# Minibinder mutations against an Oxalobacter replication-associated protein

The target was the replication-associated protein ORF2/G2P domain-containing protein from Oxalobacter, possibly just one domain of it.

Target sequence: MDRTATKGIGMNWYNEAYEIEGSLYEVWVEHIHDTLHSYKNTDWCDVTLSLKPYIFQEWGDYERLSHDEASKFIKELLKRLNIKVYGKAYRRHGKKLLCIPVIEANKMGRLHIHMFLSIPDYMQYDLDEFCVLVLDTAKELRWCESDKHAQNLVRHHKGIQDVDGWVSYILKDIERKPDILDVTNMHLPALA

Starting binder: KKITLKQLKEGVKLSFDFISYLNSLDIDDLSDDEIKEKIRKFAKEKGAEELADALIIMWETFK

Computed backbone of the complex, before any changes:
């Protein structure tokens, strides 16, 4: 079994082992949708980041961006954001931004990041401040494209009710490409 | 063997809860054996102790 294919969301392994009644993908997407709607009135942003395809090396060679490096980029971005937003609550108690991270290649093979991120309740009076924080933090990281033509965009939304368009649009190809959902960086706990 | 829609929904919820649980762990401070023990405890708490070995294999695939 190709470990890269099973590393995504585990759906391919599950489908190979069992004959299932229904669609594993549809049940997964429905669960994400239902979980998001349990976070009533949560403000959120959609994040789009363009990543560099290559970084120049000193000896004239190039470091090429891999899917694993894109996942590590998301991990570091979220770590920095959670430290900046929650500080000790993150470090001591694991309080984290809600996150659904997606790594997607465009037609040219260039990797982009799409994320759902919650906006902390204490920032509810200036949602733009959070969006700026996300962009500034992403630009600290070496893989974030800084070219003036980069499509780095963070848009905020009041309340969770507008999330359905994002879920259906961003996750439309996940059944065919199960590794676009970066499950290792996802954070969607059930409300206790 | 066949899995009904109800069993599928329950399995997806468990897998989702498991992914969320794994992502809550500070793995930099934990050995592999400590993580495996936490996975067994998670499975027991969810009433799915018979699936503990499968969850450990899933974690080993992700790491």

All structures and binding outcomes here were computed, not measured.

## The first helix and its flanking loops

The first trial, T4A, changed binder Thr4, a loop residue that only grazed target Glu21. The predicted effect was strongly unfavorable for binding, so the starting design remained the parent sequence. No reliable pose emerged. Threonine often caps the start of a helix, and alanine may have removed that support.

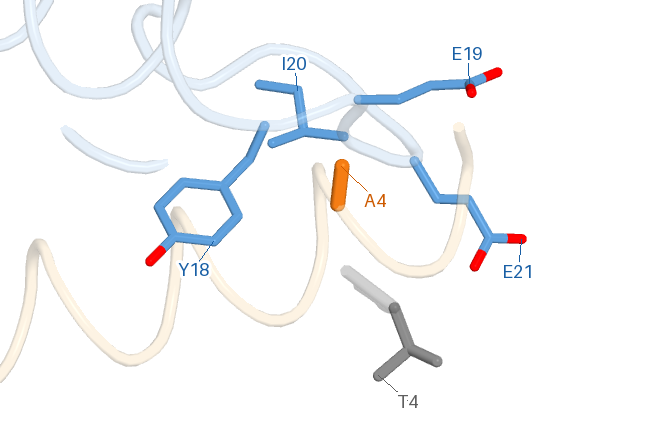
T4A overlaid on the parent pose near target Tyr18 to Glu21, with the old side chain gray, the new one orange and target residues blue. These views use one predicted model apiece and draw its polar contacts as dashes; some don't hold up in repeat predictions, and the text doesn't count them.

Next came L5R, S20N, D28W and M58F together. In the binder's first helix, Leu5 had a backbone hydrogen bond to target Glu21, and Ser20 brushed target Leu188 and Pro189. Binder Asp28 and Met58 had no lasting contacts. The mutations greatly boosted predicted affinity, and all four entered the parent sequence.

The pose shifted. Arg5 kept the hydrogen bond and added a salt bridge to target Glu30, while Asn20 bonded to the backbone of target Leu188 and packed against it and Pro189. Trp28 grazed target Arg92, and Phe58 met target Ile9. Charge pairing and added packing could both have helped, but no mutation was isolated.

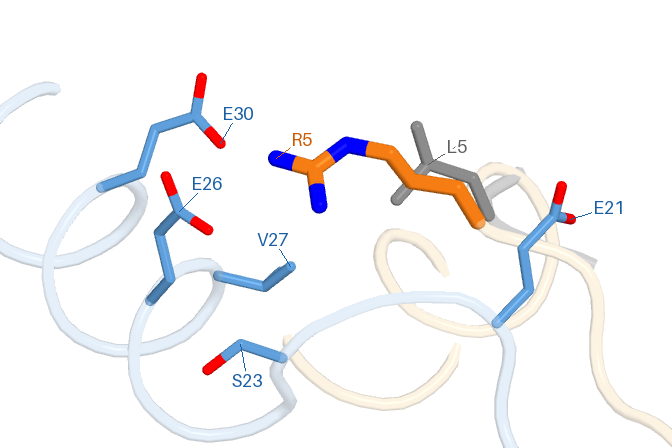
L5R with target Glu21, Val27 and Glu30.

The following trial combined T4I, F18W, I19E and N23R. Binder Thr4 still grazed target Glu21, and Phe18 had no steady partner. Ile19 packed against target Trp28, Val183 and Met186, while Asn23 hydrogen-bonded to target Lys96 and the backbone of Val183 and Met186. Were the binder to take on all four, the expected result would be a large loss of binding. No dependable pose was found. Burying glutamate in a hydrophobic patch was one plausible cause among several.

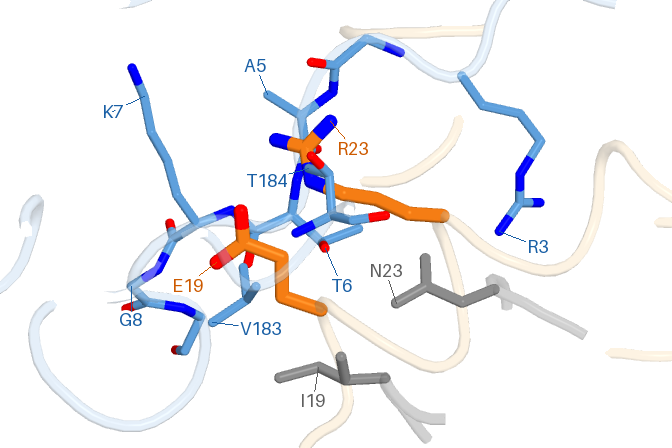
N23R and I19E overlaid on the parent pose, with target Arg3 to Ile9, Val183 and Thr184.

N23D then altered that same hydrogen-bonding asparagine alone. In summary, it was a major predicted setback, with no credible pose. Aspartate has nearly the same shape but lacks the amide NH2, so it probably could not donate bonds to the target's backbone carbonyls.

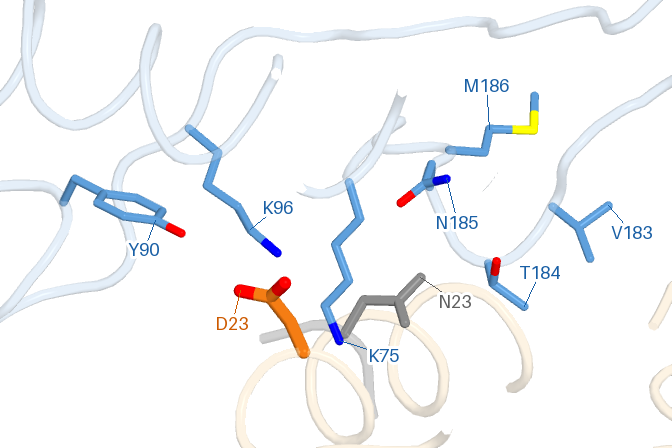
N23D with target Lys96 and Val183 to Met186.

K13M replaced a lysine in the binder's first helix that lay against target His31. In the models, it appeared to compromise binding. Met13 still touched His31, and binder Phe16 gained target Ile32 as Ile19 lost target Met186. The lysine's charge may have suited this acid-rich target helix, though no salt bridge was seen.

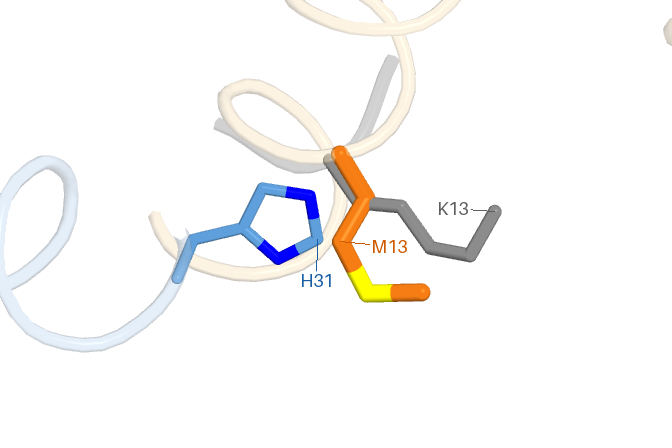
K13M beside target His31.

G11S, V12W, I19E and F62A were tried together. Binder Gly11 and Phe62 barely reached target Tyr14 and Thr6, respectively. Val12 nestled against target Val27, Trp28 and His31, and Ile19 occupied its hydrophobic patch. The predicted effect was highly unfavorable, and the complex could not be placed reliably. Tryptophan may have crowded the valine's site, or glutamate may have been poorly tolerated at position 19.

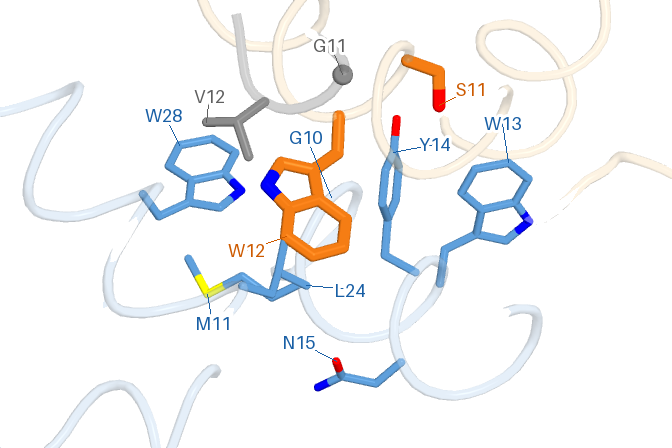
V12W and G11S overlaid on the parent pose, near target Tyr14, Leu24 and Trp28.

## Outer loops, the chain ends and the short strand

L30Y changed a binder loop residue with no steady target contact. The mutation reduced predicted affinity. Tyr30 found no partner either, so the contacts did not explain the decline.

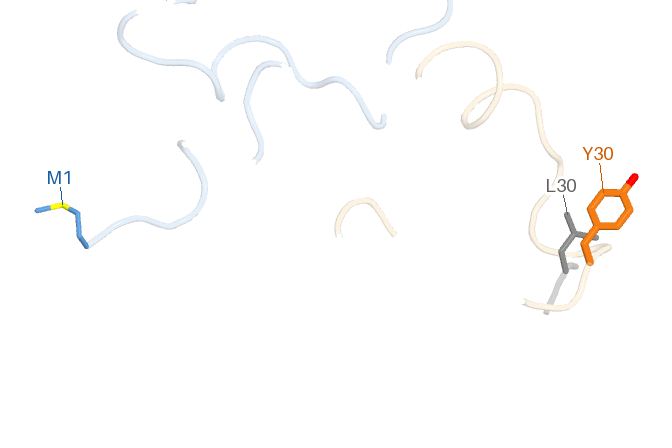
L30Y near target Met1.

T4Y returned to the binder threonine at the edge of target Glu21. Adopting it would be expected to cost a great deal of binding. Again there was no trustworthy pose. With small, branched and aromatic replacements all faring badly (isoleucine only in combination), a structural role such as helix capping seemed likelier than a size requirement.

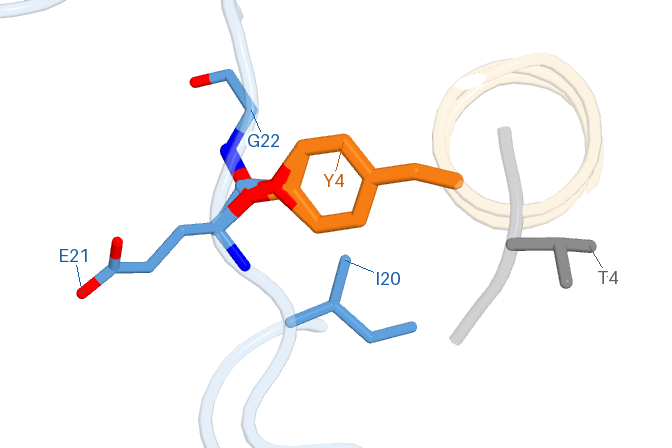
T4Y beside target Ile20, Glu21 and Gly22.

K63R swapped the binder's last residue, which had no lasting target contact. It amounted to a predicted setback. Arg63 kept the charge and likewise stayed unengaged, leaving no evident cause.

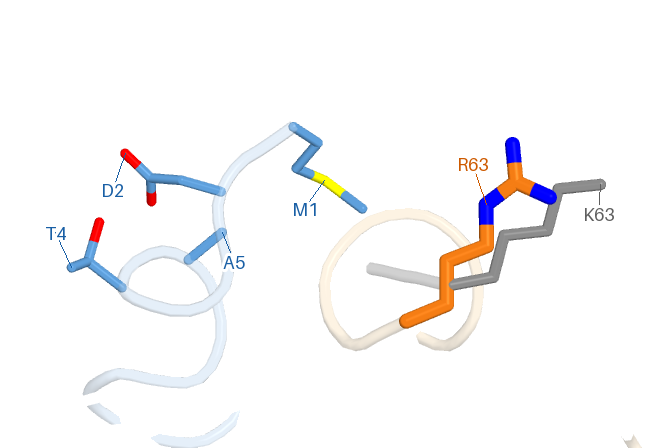
K63R near target Met1, Asp2, Thr4 and Ala5.

Another trial combined L22W, L25K, W28Y and F62N. Binder Leu22 and Leu25 had no steady target partners, while Trp28 and Phe62 skimmed target Arg92 and Thr6, respectively. By the calculations, the set appeared to compromise binding severely. No convincing pose formed. Since these residues had hardly touched the target, the binder's own packing may have suffered.

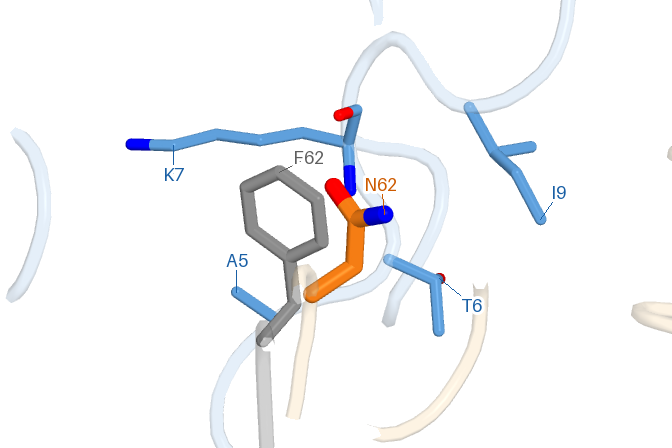
F62N overlaid on the parent pose, with target Ala5, Thr6, Lys7 and Ile9.

K2L changed a lysine in the binder's short strand that rested on target Glu19. Its modelled effect on binding was very unfavorable. Leu2 touched both target Glu19 and Glu21, but the pose moved, and binder Phe16, Ile19 and Asn20 lost packing with target Thr35, Trp28 and Leu188, respectively. A positive charge probably suited the two glutamates better than a hydrocarbon did.

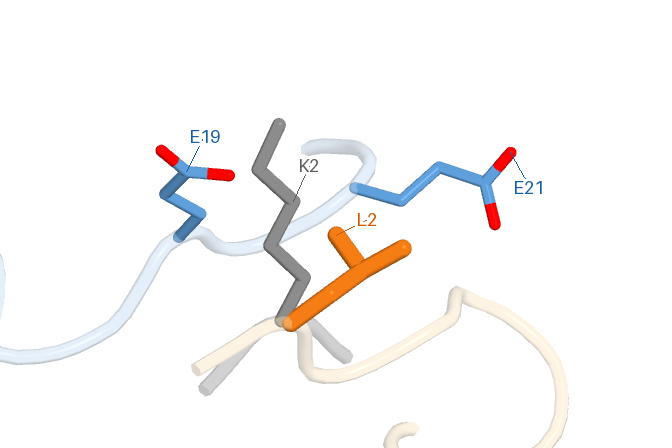
K2L with target Glu19 and Glu21.

## Around target Trp28 and Val183

K1L, F16L, L22A and K63Y came as a group. Binder Lys1 lay on target Tyr18 and paired backbones with Glu19. Binder Phe16 reached target Trp28, His31, Thr35, Met186 and Leu188, whereas Leu22 and Lys63 had no steady contacts. The mutations sharply lowered predicted affinity.

In the shifted pose, Leu1 kept the strand contacts, Ala22 remained unengaged and Tyr63 met target Val183 and Thr184. Leu16, however, retained only target Trp28 and His31. Losing the ring that bridged two target regions may have mattered, though it was not tested alone.

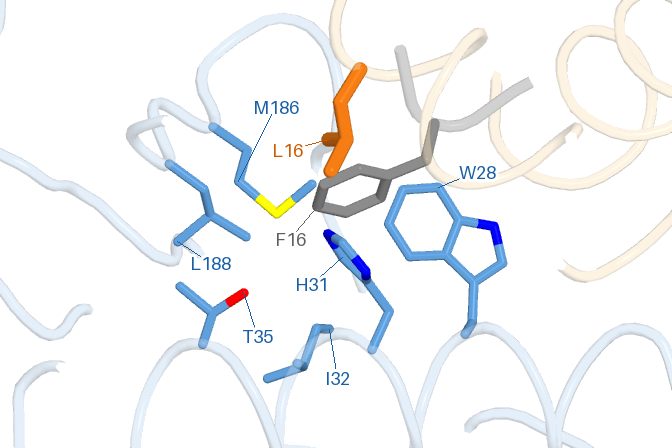
F16L with target Trp28, His31, Thr35, Met186 and Leu188.

S15F replaced a small residue in the binder's first helix that just brushed target Gly10, Tyr14 and Trp28. With it, the binder was expected to bind much better, and it joined the parent sequence.

Phe15 packed against target Trp28 and Val183, probably filling hydrophobic space that serine had left open. The pose shifted: binder Asn20 gained a hydrogen bond to target His187, and Leu25 and Ile27 reached target Lys75 and Thr184, respectively. Binder Arg5 lost its salt bridge to target Glu30, suggesting that this pair was dispensable.

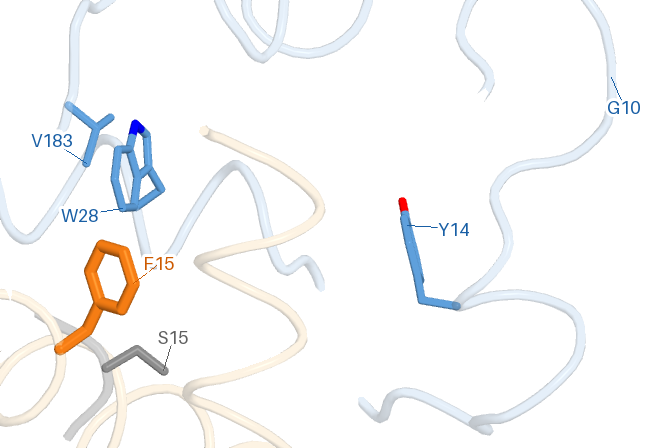
S15F with target Gly10, Tyr14, Trp28 and Val183.

## The third helix and the rim

A54V altered a residue in the binder's third helix with no steady target contact. The verdict was a predicted improvement, and it was carried forward. Val54 made no lasting contact either. Elsewhere, binder Asp26 gained a salt bridge to target Lys79, Asn23 bonded to the backbone of target Thr184, and Ile27 replaced Leu25 in bonding to target Lys75. Valine may have adjusted the binder's internal packing, though the link was indirect.

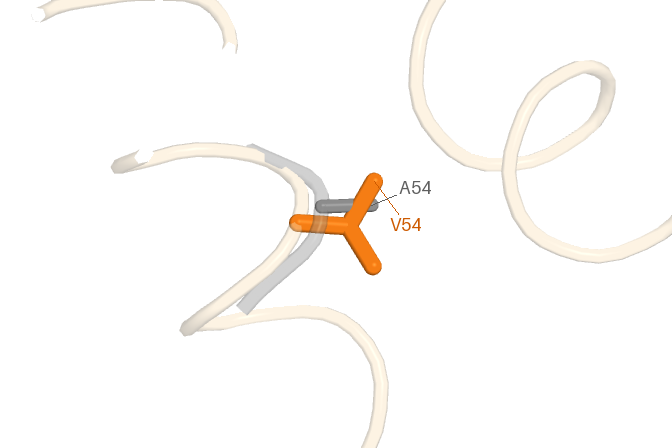
A54V, with no target residue near enough to be drawn.

F62Y added a hydroxyl to binder Phe62, which by then sat against target Tyr25, Trp28, Ile174 and Pro178. In the models, it appeared to weaken binding. Tyr62 traded packing on target Tyr25 for a hydrogen bond to its backbone, and binder Thr61 also lost its packing there. The new bond may not have repaid the cost of putting a polar group in a hydrophobic pocket.

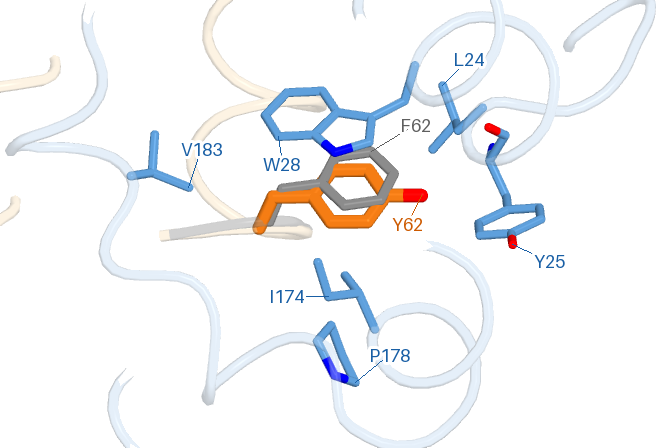
F62Y with target Tyr25, Trp28, Ile174 and Pro178.

R5K, N23Y, W28M and T61L were then combined. Binder Arg5 contacted target Glu21, and Asn23 bonded to the backbone of target Thr184 and Met186. Binder Trp28 covered target Lys72, Lys75 and Glu76, while Thr61 hydrogen-bonded to target Tyr14 and touched Tyr25. The predicted effect was heavily unfavorable.

Lys5 still held target Glu21, but Tyr23 merely leaned on target Lys96, Met28 kept only Lys75, and Leu61 touched only Leu24. The lost hydrogen bonds and smaller footprint probably contributed, with no single mutation to blame.

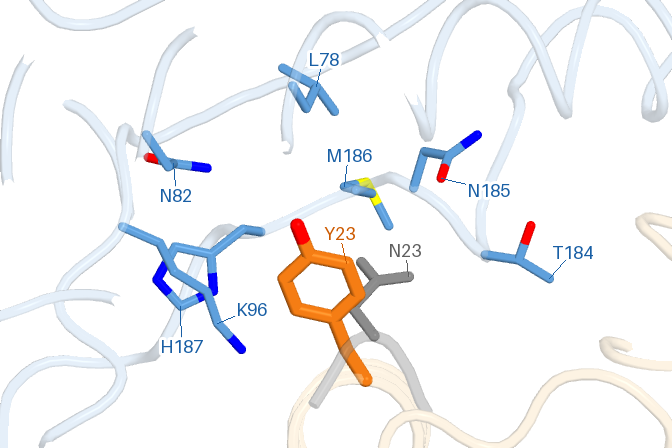
N23Y with target Lys96 and Thr184 to His187.

## The whole interface

The best design carried L5R, S15F, S20N, D28W, A54V and M58F. It was predicted to bind far better than the start, with a confidently modelled interface.

Final binder: KKITRKQLKEGVKLFFDFINYLNSLDIWDLSDDEIKEKIRKFAKEKGAEELADVLIIFWETFK

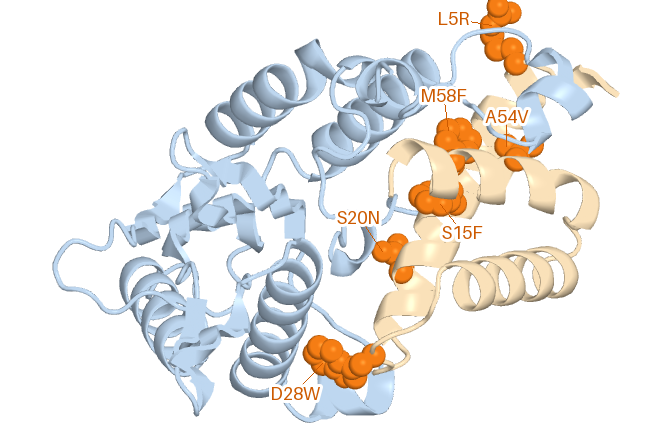
The final complex, with the target pale blue, the binder pale orange and side chains differing from the start as orange spheres.

The predictions favored a hydrophobic center: binder Val12, Phe15 and Phe16 around target Trp28, with Ile19 against target Val183. Phe15 gave the clearest single gain. Binder Phe58 and Phe62 added further rings around target Trp28, and Val54 appeared to help indirectly.

At the edges, they favored backbone pairing of the binder's strand with target Glu19 and Glu21, lysine at binder positions 2 and 13, and threonine at 4. Binder Asn23 supplied an amide for the backbone of target Thr184 and Met186, while Asp26, Trp28 and Asp29 met the target's lysine-rich patch at 72 to 79.

The changes to avoid, by these predictions, were replacing binder Thr4 or Asn23, removing the charge at 2 or 13, and adding a hydroxyl at 62. Glutamate at 19 and a smaller residue at 16 were also suspect, though tested only in combinations.